Tuning a minibinder against a Listeria Cas9 inhibitor

The target is an AcrIIA9 family Cas9 inhibitor from Listeria, or possibly one domain of it: MGTIDIKDWTIKQNAIQKMLKEMEEEHTGTDDIVHNWICEQDDITLFEGVMKKGRTIKDAIQYCATKASSQKTDNVAMIDDQTVFSWIREYFLLEKLPNNKGKAVVKANAT

The starting binder has 84 residues: MSEEIIKIYIELLKYAQNGNPEDVIDAALELIKEKDIDGLGGFTIFAVYFDDEDDEDDPEKQIERLLKALEKFIEKRRKARRRR

The binder's strand, residues 45 to 50, pairs with two target strands, one around Met78 and one around Lys107. The binder's second helix lies against the target's Val105 and Lys107, and its third covers Val76 and Met78. Every structure and binding outcome here is computed, with no experimental measurement behind it.

The first mutant is Asp51→Tyr, and the modeled complex suggests that it tightens binding. Just past the binder's strand, aspartate only grazes the target's Lys103. Tyrosine rests against Lys103, Ala104 and Val105 and makes a backbone hydrogen bond with Lys103, probably extending the strand pairing. The change is kept.

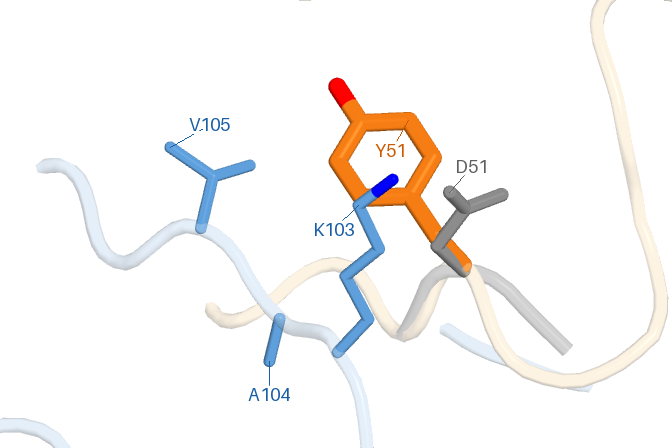
Asp51→Tyr beside Lys103, Ala104 and Val105, with the old side chain gray, the new one orange and target residues blue. Dashes in these pictures mark polar contacts in a single prediction; the discussion ignores those that don't recur across predictions.

With Ala47→Val + Tyr49→Ala, predicted affinity holds. Valine gains contact with the target's Met78, alanine gives up tyrosine's contact with Asn75, and both keep their backbone bonds. Gain and loss may cancel, and neither change is kept.

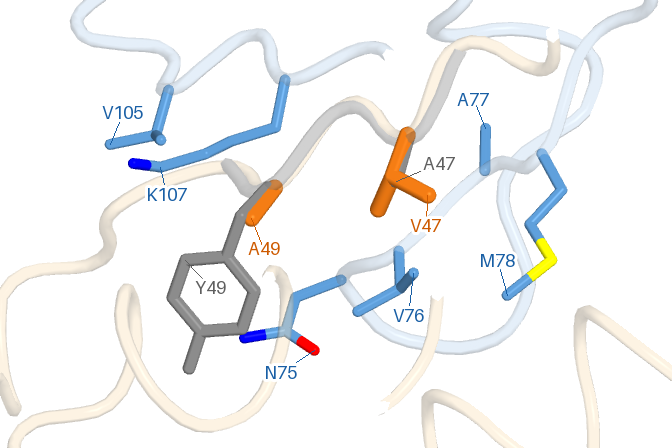
Ala47→Val + Tyr49→Ala with the target's Asn75, Met78, Val105 and Lys107.

Computed affinity following Ala47→Glu + Arg65→Gly + Lys68→Arg turns out far lower. Glutamate adds a hydrogen bond to the target's Asn109, but positions 65 and 68 slip away from its Asp74 and Thr73, and the second helix loses packing against Lys107. A charge beside Met78 or a helix-loosening glycine could be responsible.

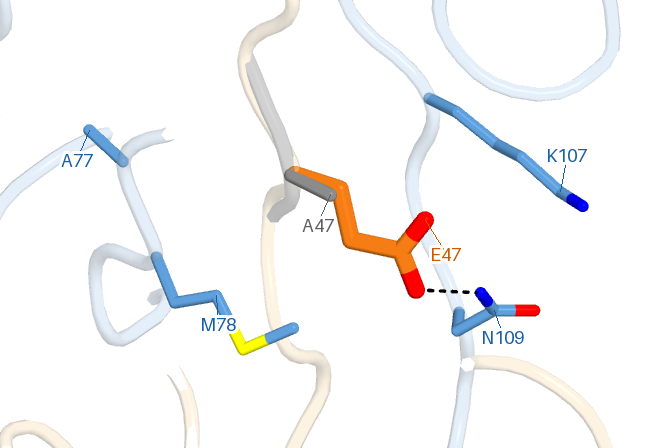
Ala47→Glu near the target's Met78, Lys107 and Asn109.

The Ile5→Met + Ile45→Tyr + Arg65→Ser variant should bind more tightly than the best design so far. Tyrosine retains the backbone pairing with the target's Asn109 and now lies against both that residue and Met78. Serine touches Val76 where arginine touched Asp74, and position 5 stays off the interface. The ring is a plausible contributor, and all three changes go forward.

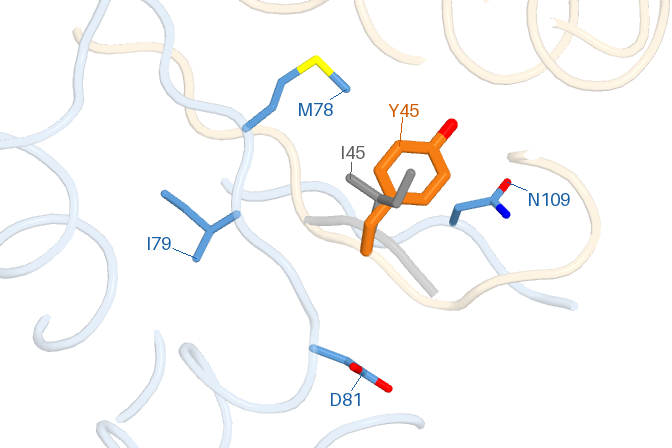
Ile45→Tyr among the target's Met78, Ile79, Asp81 and Asn109.

The Ser65→Ile mutation leaves predicted affinity about where it was. Isoleucine reaches the target's Asp74 and Asn75 as well as Val76, but the binder's Tyr49 and Leu66 lose touch with Val76. Contacts seem merely to be redistributed, and serine stays.

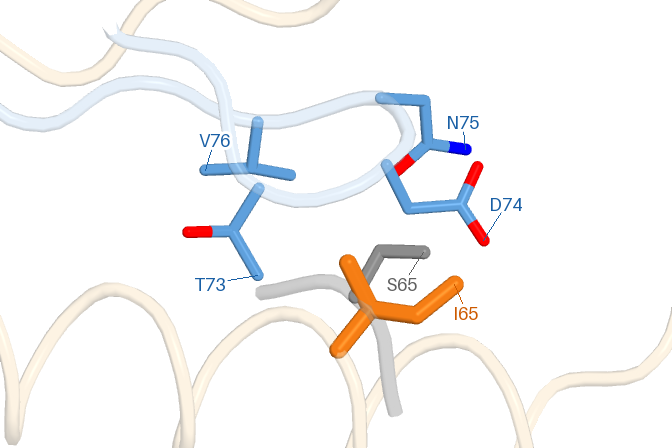
Ser65→Ile alongside target residues Thr73 to Val76.

Modeling suggests that Ile25→Asp + Leu40→Glu loosens binding sharply, leaving no reliable picture of the complex. Ile25 had leaned on the target's Lys107, and Leu40's backbone had bonded to Asn109. Trading two oily side chains for charges may disturb the interface or the binder's own fold.

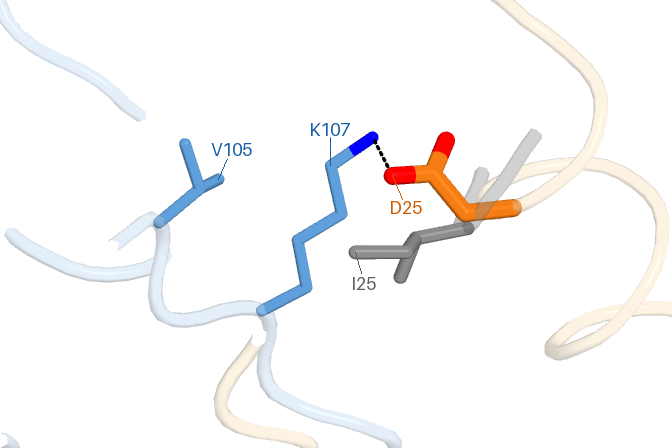
Ile25→Asp near the target's Val105 and Lys107.

As a result of Ala47→Gly, expected affinity decreases steeply. The backbone bond to the target's Lys107 survives, and the small contact shifts elsewhere hardly explain the drop. Glycine's flexibility may unsettle the strand.

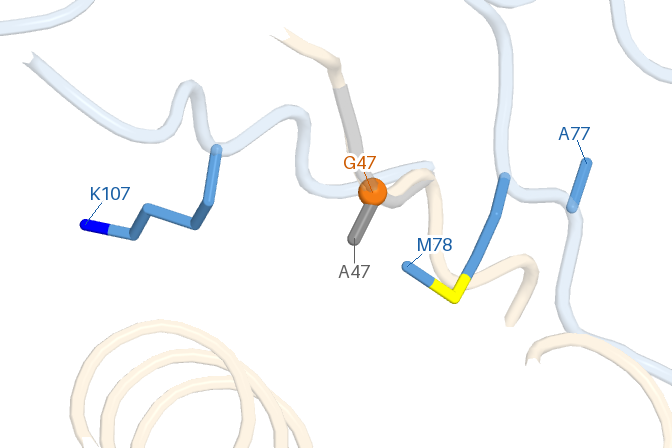
Ala47→Gly with the target's Ala77, Met78 and Lys107.

Predicted affinity following Gly42→Gln is essentially unchanged. Either residue only brushes Thr111 at the end of the target chain, so glycine remains.

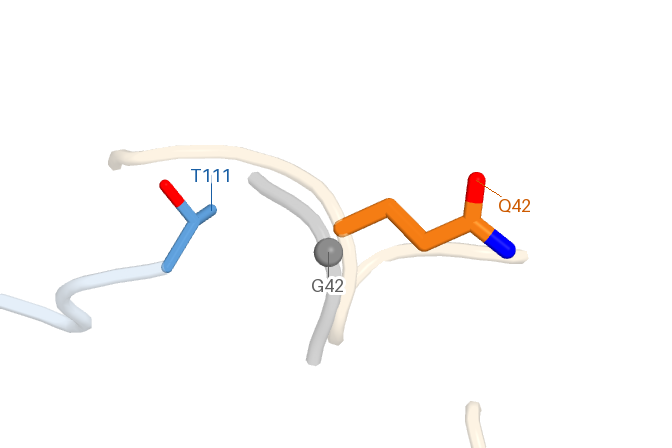
Gly42→Gln next to the target's Thr111.

The Lys33→Ile + Phe50→Trp variant should bind far less tightly. Isoleucine trades lysine's hydrogen bond to the target's Ala110 backbone for contact with Asn109. Tryptophan keeps most of phenylalanine's neighbors, but leaves Ala65 and picks up Val76 and Ala77. The bigger ring may fit poorly, though the lost bond could also matter.

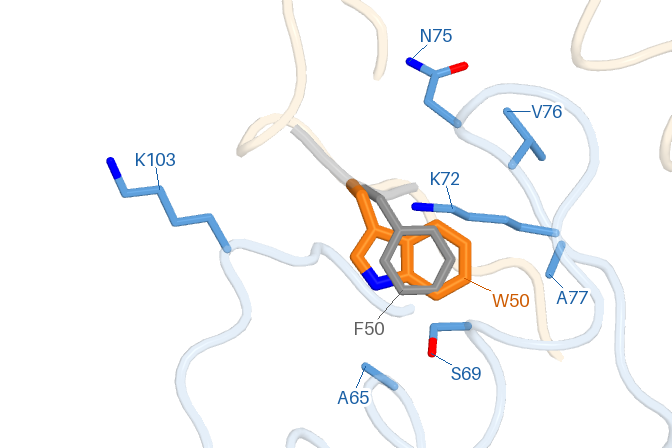
Phe50→Trp among the target's Ala65, Ser69, Lys72, Asn75, Val76 and Ala77.

The Leu70→Lys mutation badly compromises modeled affinity. Leucine sits against the target's Met78, which lysine scarcely reaches. A charged side chain is probably a poor partner for this nonpolar patch.

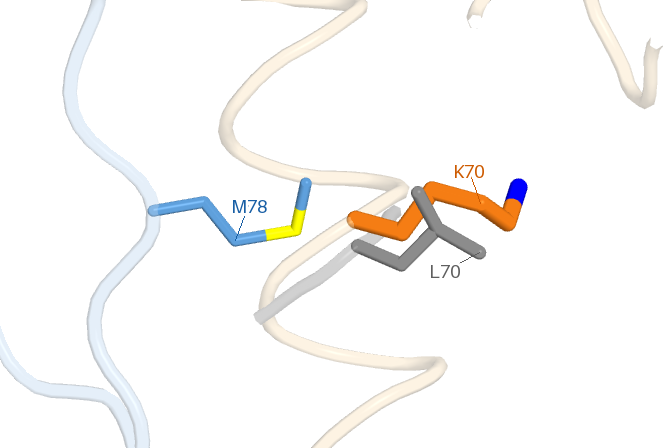
Leu70→Lys beside the target's Met78.

The model suggests that Ile25→Thr + Phe46→Met + Lys68→Glu greatly loosens binding, and it cannot place the binder with confidence. Phe46 had nestled among the target's Thr30, Val84, Phe85 and Ala108, a pocket that flexible methionine may fill less well. But Ile25's contact with Lys107 is also at stake, and glutamate puts a like charge where Lys68 formed a salt bridge with the target's Asp74.

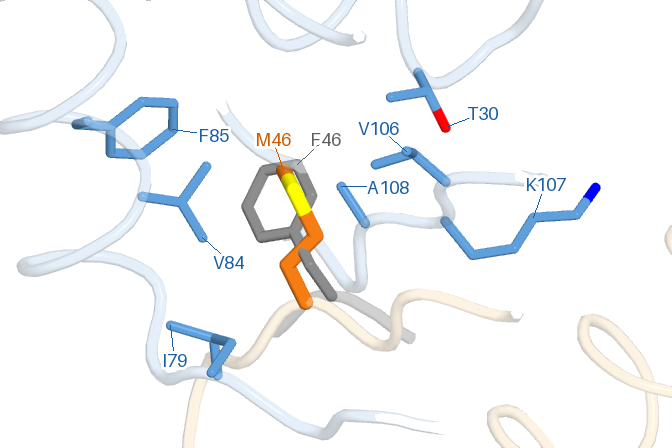
Phe46→Met with the target's Thr30, Ile79, Val84, Phe85 and Ala108.

With Lys33→Gln + Tyr45→Ala, predicted affinity plunges, and no dependable arrangement emerges. Alanine is too short to cover the target's Met78 as tyrosine does, and glutamine may not reproduce lysine's bond to Ala110.

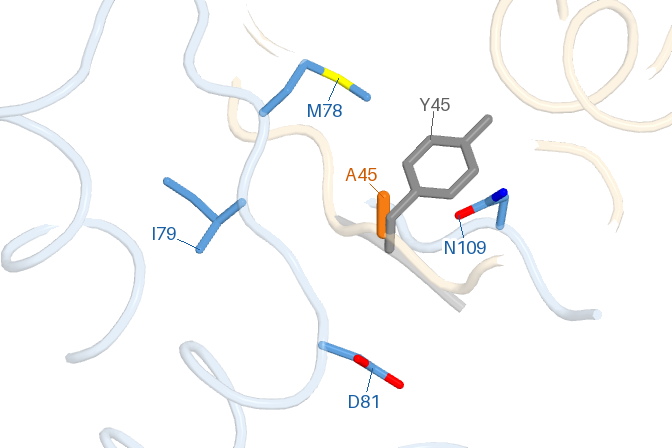
Tyr45→Ala near the target's Met78 and Asn109.

Computed affinity following Phe50→Asn + Leu70→Val turns out lower. Valine still touches the target's Met78. Asparagine keeps the backbone bond to Asn75 but loses all of the ring's packing, including against Ala65, Ala68 and Ala104, which looks the likelier cause. The binder's Lys68 also loses its salt bridge.

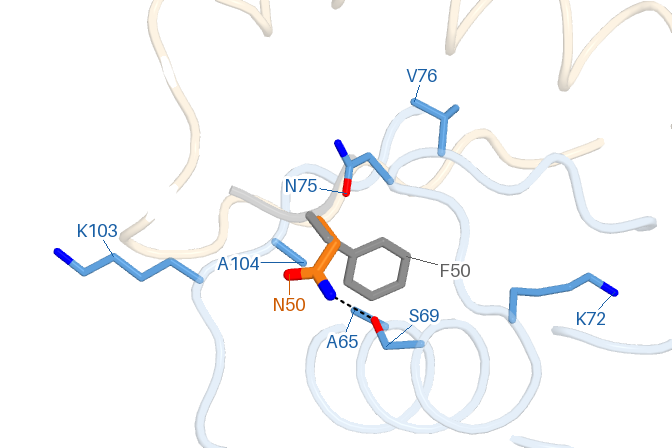
Phe50→Asn among the target's Ala65, Ser69, Lys72, Asn75 and Ala104.

The Ala47→Arg + Tyr51→Met variant should bind much less tightly, and its position on the target is uncertain. Arginine brings bulk and charge to where alanine pairs with the target's Lys107, while methionine replaces the ring that lay along Lys103 to Val105. Either could be costly.

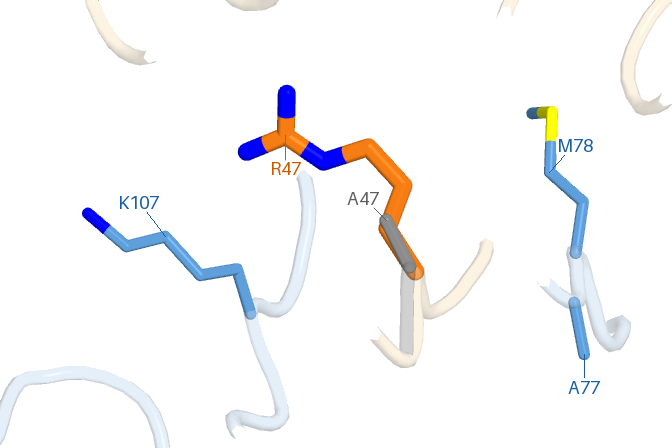
Ala47→Arg with the target's Ala77, Met78 and Lys107.

The Tyr45→Gly mutation severely compromises predicted affinity, leaving no trustworthy docked structure. This lone change shows that the position matters, presumably because glycine offers nothing to the target's Met78 and Asn109 and makes the strand floppier.

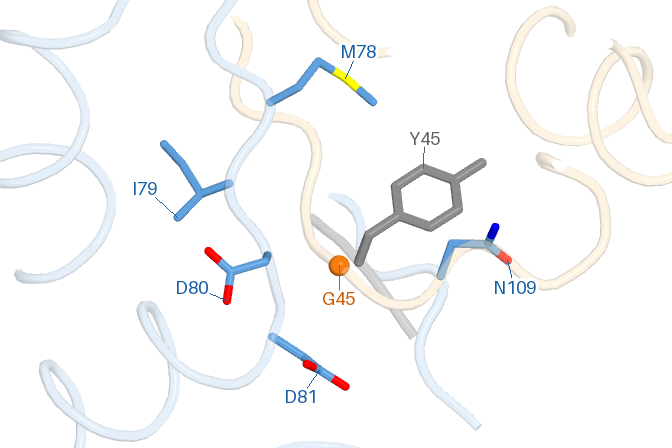
Tyr45→Gly near the target's Met78, Asp81 and Asn109.

The modeled complex suggests that Tyr45→Gln loosens binding. Glutamine keeps the backbone pairing and adds hydrogen bonds to the target's Asn109, but loses Met78. Polar bonds apparently do not make up for the ring's packing.

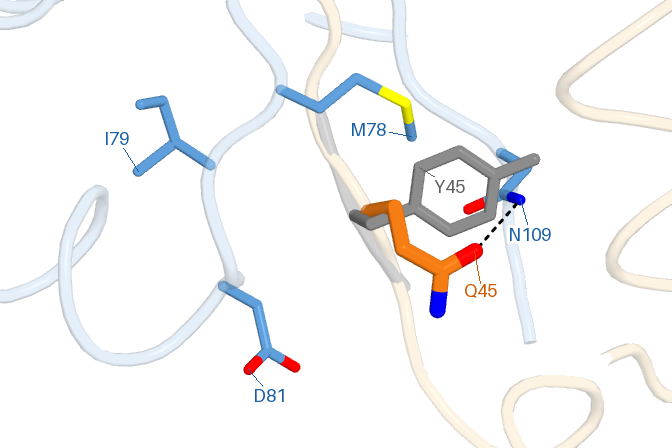
Tyr45→Gln with the target's Met78, Asp81 and Asn109.

With Asp23→Glu + Gly42→Asn, expected affinity holds. Position 23 has no lasting contact before or after, and asparagine, like glycine, only skims the target's Thr111. Neither change is kept.

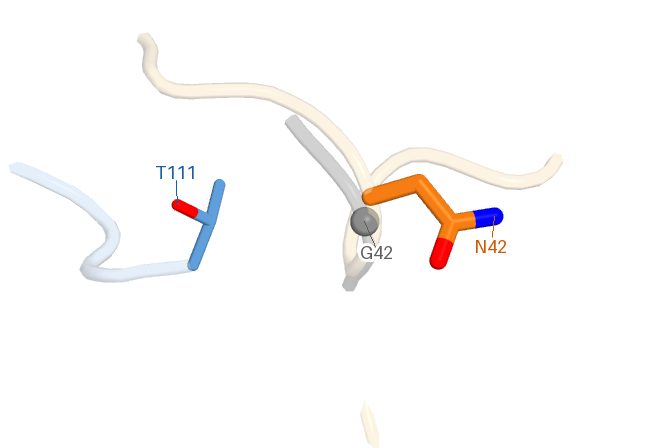
Gly42→Asn next to the target's Thr111.

Predicted affinity following Pro21→Leu + Ala28→Phe turns out higher. Neither original residue has a steady hold on the target, whereas leucine meets its Val105 and phenylalanine its Met78. The binder's Ile25 now reaches Val105 too. The second helix probably benefits from covering more nonpolar surface, though the credit cannot be divided. Both changes are kept.

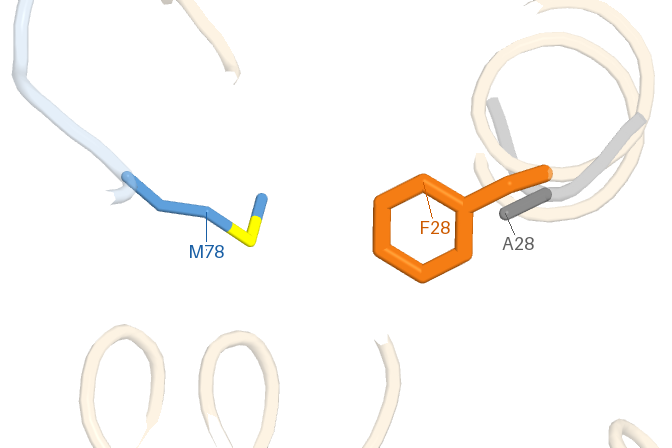
Ala28→Phe beside the target's Met78.

That mutant is the best overall, carrying Ile5→Met + Pro21→Leu + Ala28→Phe + Ile45→Tyr + Asp51→Tyr + Arg65→Ser. Its interface is modeled with confidence, and it is predicted to bind far more tightly than the starting design: MSEEMIKIYIELLKYAQNGNLEDVIDAFLELIKEKDIDGLGGFTYFAVYFYDEDDEDDPEKQIESLLKALEKFIEKRRKARRRR

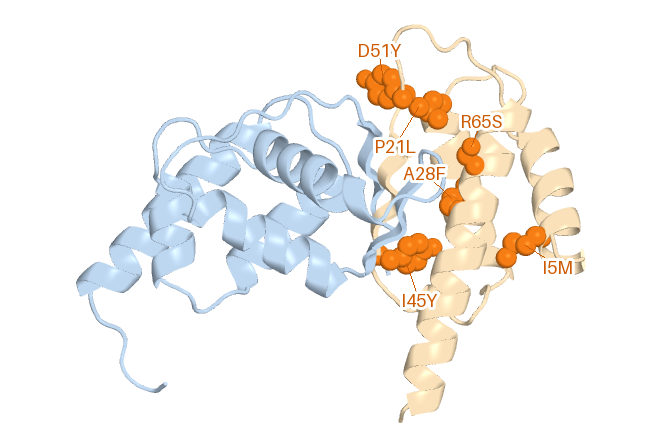
The final complex, with the target pale blue, the binder pale orange and side chains that differ from the start as orange spheres.

For this target, the predictions favor a well-paired binder strand with aromatic side chains along it: tyrosine at 45 over the target's Met78, tyrosine at 51 along its Lys103 to Val105, and phenylalanines in the pockets at 46 and 50, although those two are only ever changed alongside other positions. Position 47 seems to suit a small nonpolar residue, alanine or valine. On the helices, the predictions favor nonpolar side chains at 28 and 70 against Met78, and at 21 and 25 against Val105. The binder's Glu22 and Asp26 complement the target's Lys107, and its Lys68 complements Asp74. Position 42 is forgiving, and 65 accepts serine or isoleucine.

The predictions disfavor glycine at 45 or 47, glutamine at 45 and lysine at 70. Less certainly, since these come with other changes, they also argue against a charge at 47, a polar residue at 25, replacing Lys33, and swapping Phe50 for a larger or a polar side chain.